User: The target is the NYN domain-containing protein: MFYRDERLALFIDGSNLYAAAKSLGFDIDYKLLRQEFMRRGKLLRAFYYTALLENDDYSPIRPLVDWLHYNGFTMVTKPAKEFTDSQGRRKVKGNMDIELTVDAMEIASHVDHIVLFSGDGDFRPLVEALQRKGVRVSVCSTIRSQPPMIADELRRQADNFIELDELREVVGRPPREDRPSRATSEEELADEG

The starting minibinder is: DDEDSDDVDELEEILFLLPQHIDLVESVLDSDDDNEELRKILKKMKKIYEELKKEKEEIEEEQ

This is the structural model for those sequences.
């Protein structure tokens, strides 16, 4: 449960939350997501974790980062090349787990409640460590996908589980099929170039 | 070859991240729908995404 006067921080595992929302068949409006949690407590910070693509031609993300920062998110990013697994491959999944964990542990003395947007069981030790510092931890993911996106050990560790599908009506964007045709027309014009 | 493996690994990274970034841009445009810079970026990202999905499928069919 949320207490209106508590100091709240959001930690968004970008890739994991994206996958959970897609498995449920909707897209998240991140401004509405932030606004919803501003209603639930005193939202101090909202962190969004994503890797960056090496080639800005594929994902020129700077205007997006600027917009999110202006709208109350702190974007935490890392070049994809900085994570090499034991097979010598560059990895993006889970590569932000360390950054998120360090940031959460550093903010722990300043907040009463953390909402972690991830179902990844690798976060169970983080949740336990935060709880030992007196921080309440809610986990937001889904059990309604096939298979469930929420790891059982993470759900059991959390003080509260927030089913993402229950947030659909508050933070969801319209289905892509129902979105304005303007974006589709611009795509058709671009193909002529 | 290592070059072929690196190409697939790079495509997988792009195809993993790009749709997530597309969703973020779309979310922003719902709130700031006259942002021409982001609209151009969105069109480019969507076009690239579809092209790279096709390229990955072609590589997988060859393997």
């Amino acid at each position: 449960m949320f207490y209106r006067d508590e100091r709240l921080a959001l930690f968004i595992d970008g890739s994991n939350l994206y996958a959970a929302a897609k498995s449920l068949g909707f897209d998240i409006d991140y401004k509405l997501l932030r606004q919803e949690f501003m209603r639930r407590g005193k939202l101090l910070r909202a962190f969004y974790y994503t890797a960056l693509l090496e080639n800005d031609d594929y994902s020129p993300i700077r205007p997006l980062v600027d917009w999110l920062h202006y709208n109350g998110f702190t974007m935490v990013t890392k070049p994809a090349k900085e994570f090499t697994d034991s097979q010598g491959r560059r990895k993006v999944k889970g590569n932000m787990d360390i950054e998120l964990t360090v940031d959460a542990m550093e903010i722990a003395s300043h907040v009463d409640h953390i909402v972690l947007f991830s179902g990844d069981g690798d976060f169970r030790p983080l949740v336990e460590a935060l709880q030992r510092k007196g921080v309440r931890v809610s986990v937001c993911s889904t059990i309604r996908s096939q298979p469930p996106m929420i790891a059982d050990e993470l759900r059991r560790q959390a003080d509260n589980f927030i089913e993402l599908d229950e947030l659909r009506e508050v933070v969801g964007r319209p289905p892509r099929e129902d979105r304005p045709s303007r974006a589709t027309s611009e795509e058709e014009l671009a193909d002529e170039g | 070859d290592d070059e072929d493996s690196d190409d697939v690994d790079e495509l997988e990274e792009i195809l993993f991240l790009l749709p997530q970034h597309i969703d973020l841009v779309e979310s922003v445009l719902d709130s700031d729908d006259d942002n021409e810079e982001l609209r151009k970026i969105l069109k480019k990202m969507k076009k690239i995404y579809e092209e790279l999905k096709k390229e990955k499928e072609e590589i997988e069919e060859e393997q």

Expert: All structures here are modeled, so every effect on binding is a prediction rather than a measurement.

User: Claim: the I14K variant and the starting binder bind the target about equally. True or false?

Expert: False; the variant is predicted to bind better and becomes the working design. In the binder's first helix, I14 rests against target L53 and Y58, whereas lysine keeps only L53. Elsewhere, binder D23 gains a salt bridge to target R173. The local contacts don't explain the improvement.

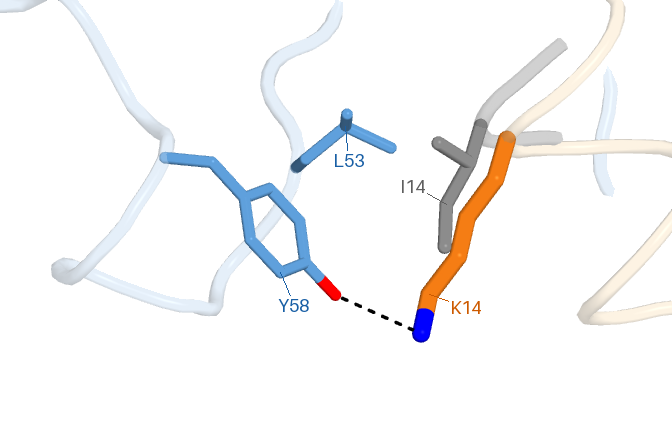
Binder I14K beside target L53 and Y58, with the old side chain gray, the new one orange and target residues blue. Throughout, dashed lines are the polar contacts of just the one model drawn; the description keeps to bonds found in a majority of the models.

User: Assuming a variant with L18R and R39E were built, would it beat the working design at binding?

Expert: Probably not; it is predicted to fall short, so both are dropped. Binder L18 only grazes target L53, while arginine pairs with target D56. In the second helix, binder R39 has no stable partner, while glutamate pairs with target R182. However, binder Q20 and H21 lose hydrogen bonds to target S15 and the A51 backbone, respectively, which may outweigh the new salt bridges. Neither substitution can be blamed alone.

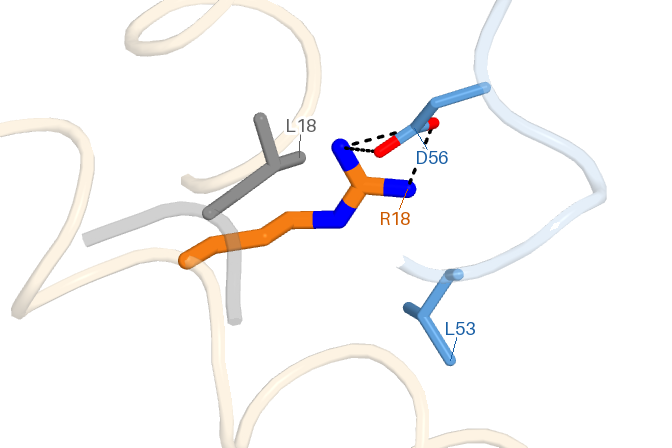
Binder L18R with target L53 and D56.

User: In terms of binding, is V28A an improvement or a regression?

Expert: A predicted improvement, and it joins the working design. Valine and alanine at this first-helix position both sit against target W67, so the smaller side chain may simply fit more comfortably beside the large ring. Binder L29 and D30 also gain contacts with target R182.

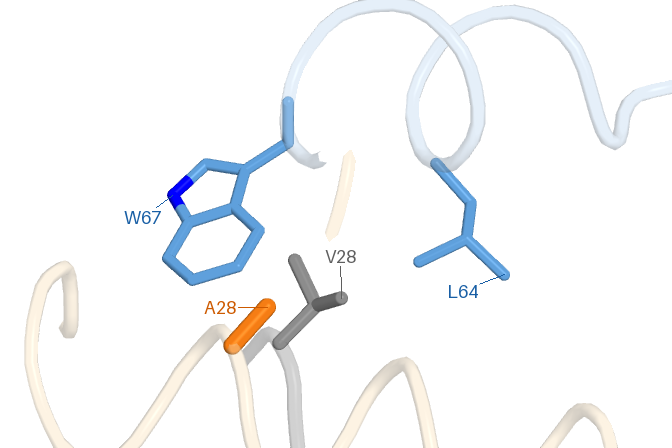
Binder V28A with target L64 and W67.

User: I'm worried S31Y might wreck binding. Should I be?

Expert: No, predicted binding is about the same, and S31 stays. At the end of the first helix, serine brushes target K31 and W67. Tyrosine lies against both and hydrogen-bonds to target D29, but binder D32 loses its hydrogen bond to target W67, and binder E26 its salt bridge to target R173. The gains and losses may cancel.

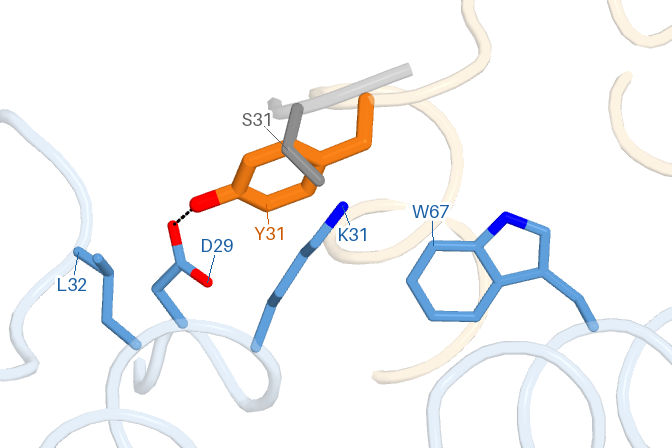
Binder S31Y with target D29, K31, L32 and W67.

User: Is K43R something I'd regret ordering, binding-wise?

Expert: Not really; modeled binding is unchanged, and the working design keeps K43. This second-helix residue trades contact with target L189 for a salt bridge to target E186. Both lie in the target's acidic tail, where an exposed charge pair may be worth little.

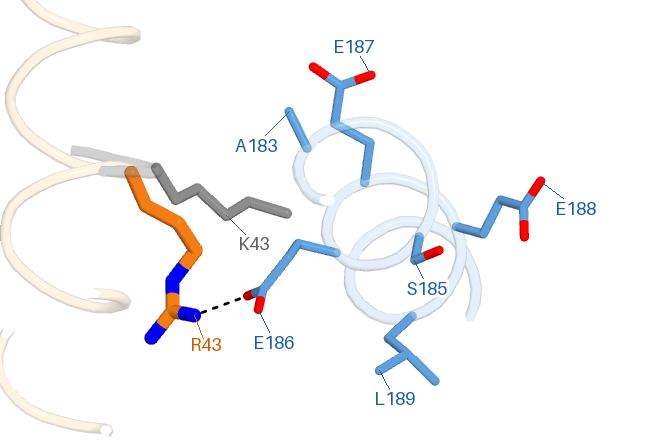
Binder K43R with target E186, E187, E188 and L189.

User: Claim: a variant with D9Q and S31Y binds about as well as the working design. True or false?

Expert: True, they are predicted to bind about equally, so neither substitution is kept. Early in the first helix, binder D9 forms a salt bridge with target R90, which neutral glutamine hardly reaches. Binder Y31 again engages target D29, K31 and W67. Since S31Y alone is also neutral, that salt bridge appears dispensable.

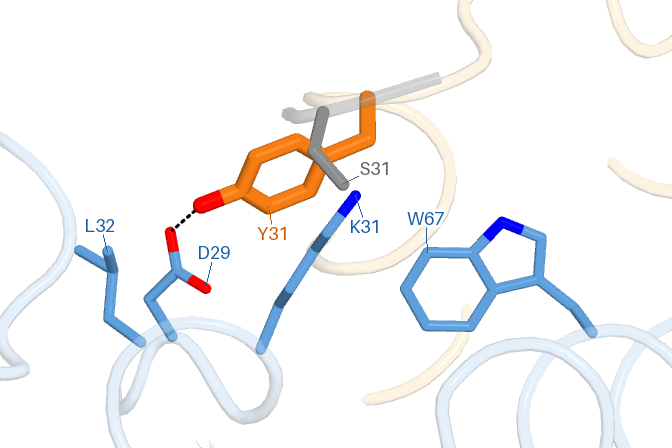
Binder S31Y in the double variant, with target D29, K31, L32 and W67.

User: If F16L and L24I were built together, would they beat the working design?

Expert: Probably not; computed binding is worse, so F16 and L24 stay. In the first helix, binder F16 leans on target S15, a contact leucine fails to hold. Binder L24 nestles among target Y30, Y48 and L64, and isoleucine keeps these while adding L68. Either the lost ring or isoleucine's branching near the backbone could be responsible.

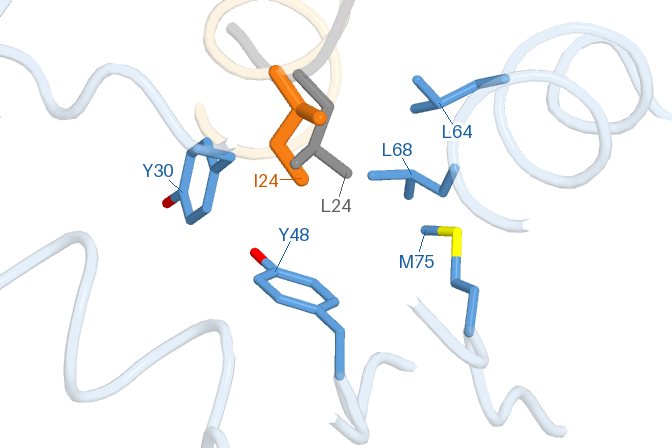
Binder L24I with target Y30, Y48, L64, L68 and M75.

User: For binding, is Q20H an improvement or a regression over the working design?

Expert: A predicted regression, so Q20 remains. Midway along the first helix, glutamine hydrogen-bonds to target S15 and touches Y18. Histidine bonds instead to target Y48 and the G14 backbone, and the binder shifts, rearranging its salt bridges. The rigid ring may fit this polar spot only by disturbing the rest of the interface.

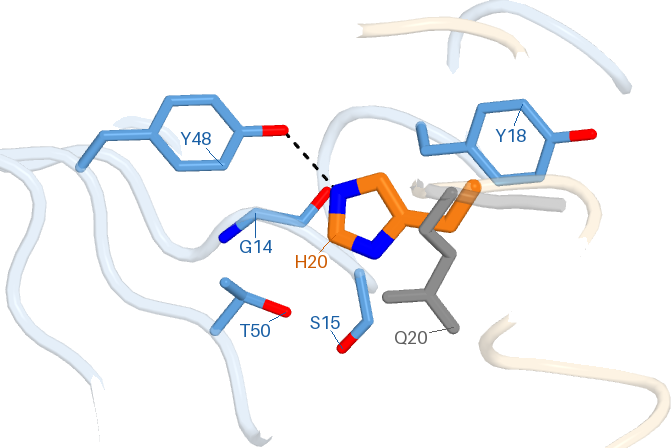
Binder Q20H with target G14, S15, Y18, Y48 and T50.

User: Should I worry that K14A might wreck binding?

Expert: No, it seems to leave predicted binding alone, and K14 is retained. Alanine touches target L53 just as lysine does. This suggests that the earlier gain at this position owes more to removing isoleucine than to adding a positive charge.

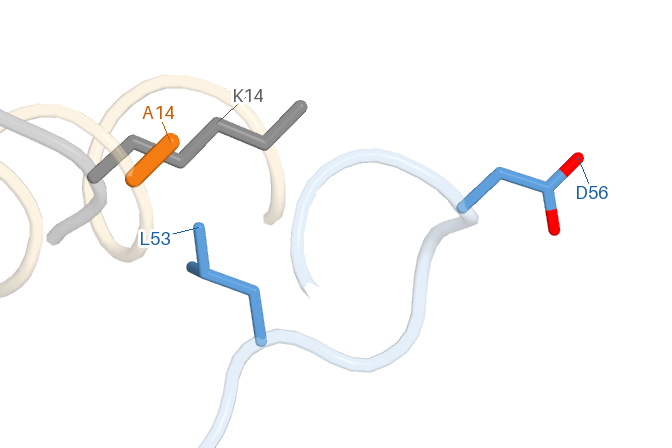
Binder K14A with target L53 and D56.

User: Would I regret ordering L24P, binding-wise?

Expert: Probably; predicted binding gets far worse, and L24 stays. Leucine fills the hydrophobic patch of target Y30, Y48 and L64, whereas the proline variant cannot be placed reliably on the target. Proline lacks the backbone hydrogen-bond donor a helix needs, so it likely distorts the first helix at the heart of the interface.

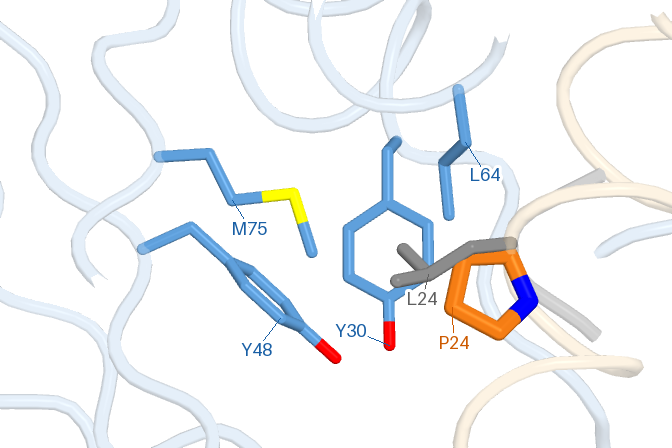
Binder L24P with target Y30, Y48, L64 and M75.

User: Claim: the L38E variant and the working design bind about equally. True or false?

Expert: False; the variant is expected to bind worse and is set aside. From the second helix, binder L38 covers target P63, L64 and W67. Glutamate loses target P63, the binder shifts, and binder L24 comes away from target L64. A charge is probably costly against this nonpolar surface.

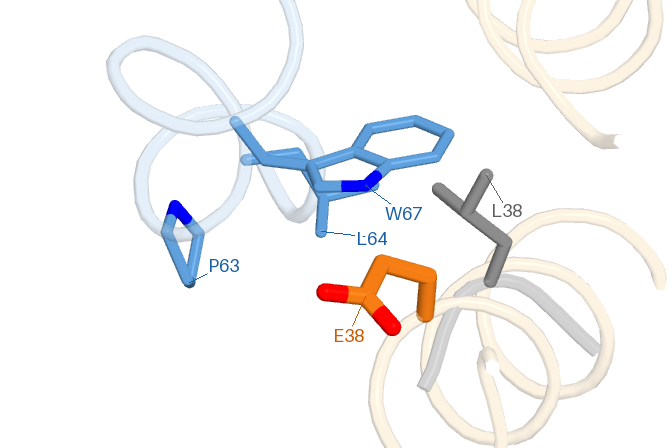
Binder L38E with target P63, L64 and W67.

User: Assuming a variant with D6I and E10D were built, would it bind better than the working design?

Expert: Probably not; they are predicted to be even, so neither substitution carries forward. Near the start of the first helix, binder D6 has a salt bridge and a backbone hydrogen bond with target R90, while isoleucine only skims target E82 and R90. Binder E10 grazes target R90, and the shorter aspartate has no lasting contact. These polar links seem to add little here.

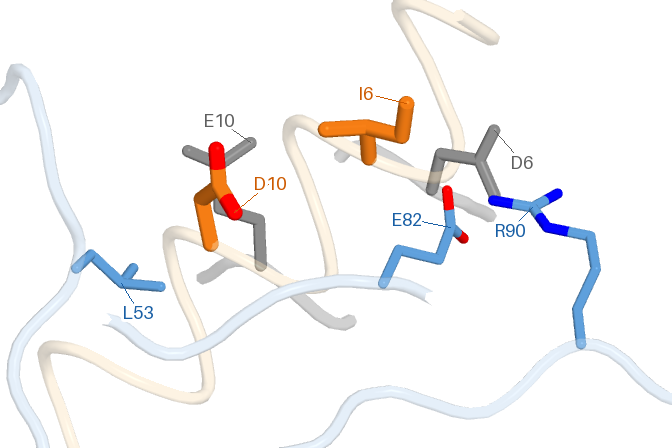
Binder D6I and E10D with target L53, E82 and R90.

User: In binding terms, is L38F an improvement or a regression?

Expert: A regression in the predictions, so L38 stays. Phenylalanine meets the same target residues, P63, L64 and W67, but binder D32 loses its hydrogen bond to target W67, and binder L29 and D30 let go of target R182. Taken with the glutamate result, this suggests the site needs leucine's size and shape as well as its hydrophobicity.

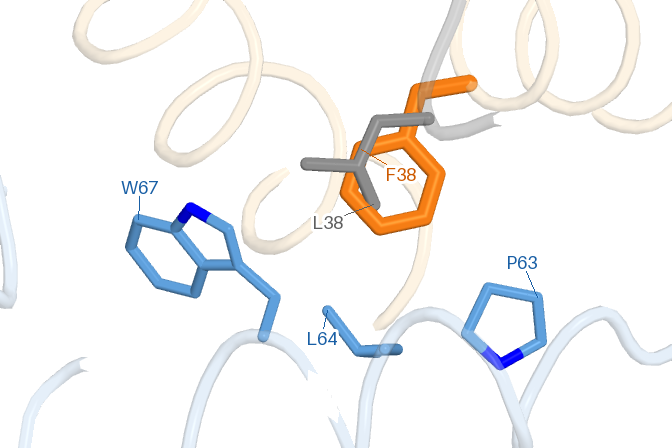
Binder L38F with target P63, L64 and W67.

User: I'm worried A28I might wreck binding. Should I be?

Expert: Yes, binding is predicted to worsen sharply, and A28 is kept. Alanine touches target W67, while isoleucine also reaches target L64 and L68, and binder L38 loses its contact with target L64. The extra bulk probably acts as a wedge, consistent with alanine also beating valine.

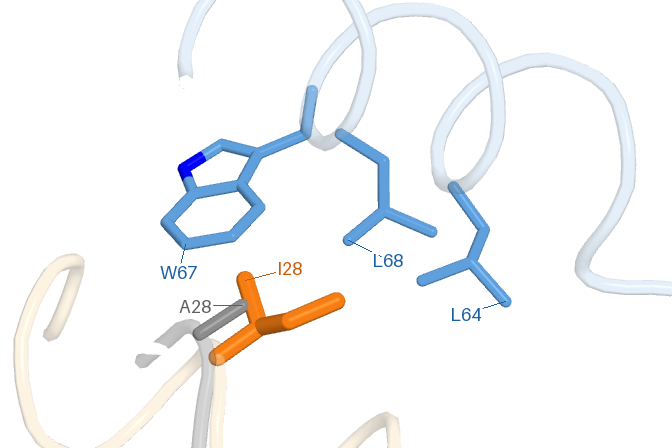
Binder A28I with target L64, W67 and L68.

User: Is A28Y with K43L something I'd regret ordering?

Expert: Probably; modeled binding is far worse, and both are discarded. Binder Y28 contacts target N71 instead of W67, and binder D32 loses its hold on that tryptophan too. Binder L43 gives up lysine's contact with target L189. Crowding at position 28 would fit the earlier variants, although this pair doesn't isolate it.

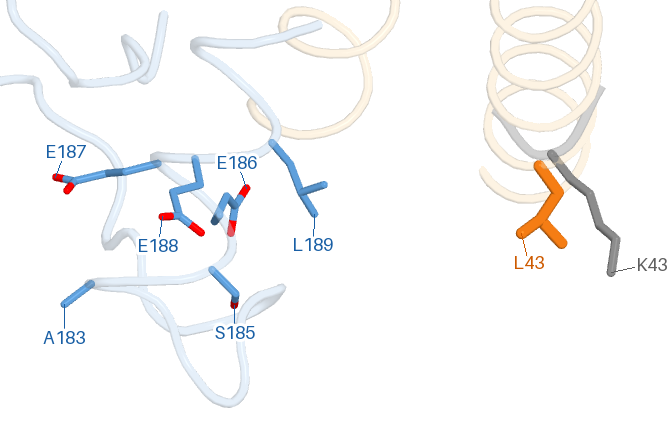
Binder K43L with target E186, E187, E188 and L189.

User: Claim: a variant with S27F and S31Y binds about as well as the working design. True or false?

Expert: False; it is predicted to bind better, and both substitutions enter the working design. In the first helix, binder S27 hydrogen-bonds to the backbone of target Y30. Phenylalanine exchanges that bond for broad packing across target D29, Y30, K31, W67, L68 and R173. Binder Y31 again bonds to target D29 and lies on K31 and W67. Because S31Y alone is neutral, the gain likely comes from F27 covering this surface, either by itself or together with the tyrosine.

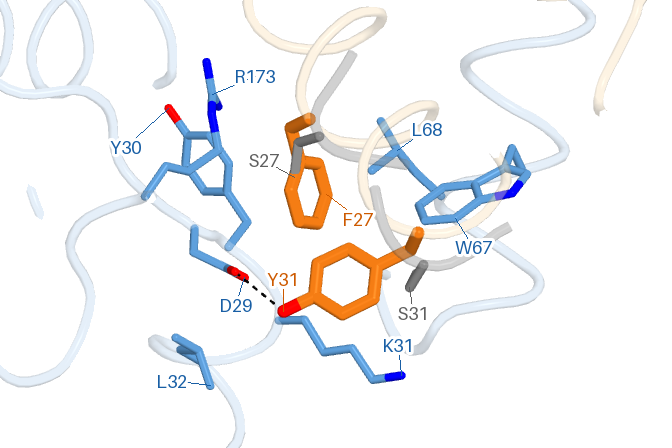
Binder S27F and S31Y with target D29, Y30, K31, W67, L68 and R173.

User: If D6I and P19A were built together, would they beat the working design?

Expert: Most likely, yes; predicted binding improves, and both are kept. Binder D6 now only brushes target R90, whereas isoleucine settles against target R89 and R90. Binder position 19 touches target Y18 before and after, but replacing proline may steady the first helix. Binder K14 also gains a salt bridge to target E82. Neither substitution is tried alone, so the credit can't be divided.

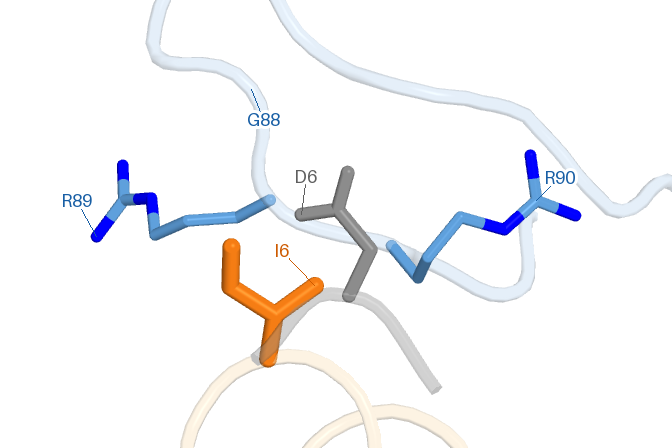
Binder D6I with target G88, R89 and R90, the old binder laid onto the new pose.

User: Which design is best overall?

Expert: The one combining D6I, I14K, P19A, S27F, V28A and S31Y. It is predicted to bind far better than the starting binder, and its interface is modeled with confidence.

Its sequence is: DDEDSIDVDELEEKLFLLAQHIDLVEFALDYDDDNEELRKILKKMKKIYEELKKEKEEIEEEQ

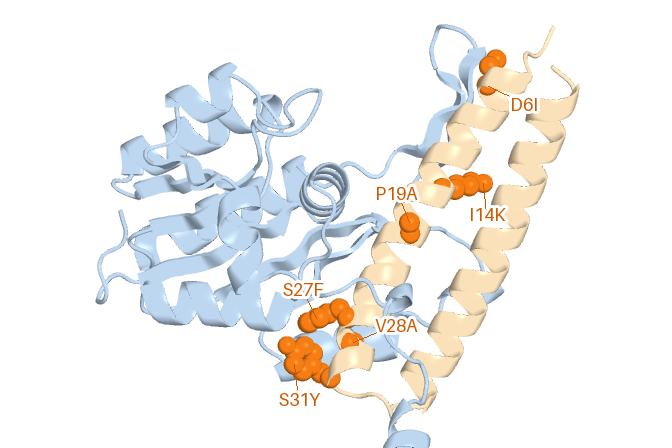
The whole final complex, with the target pale blue, the binder pale orange and side chains that differ from the start as orange spheres.

User: What does this target want from a binder?

Expert: The predictions favor a closely fitted hydrophobic face against target Y30, Y48, P63, L64 and W67. On the binder, that means leucines at 24 and 38, a small alanine at 28, and the aromatic pair F27 and Y31. Beside this face, they favor keeping polar binder Q20 and H21, which both hydrogen-bond to target T50 in the final model, along with binder F16 against target S15 and Y18. Binder I6 and A19 are favored as a pair, and lysine or alanine suits position 14.

They disfavor proline at binder position 24, bulk at 28, glutamate or phenylalanine at 38, and histidine at 20. Added salt bridges at the edges bring no reliable predicted gain, so how well a side chain fits appears to matter more than how much it touches.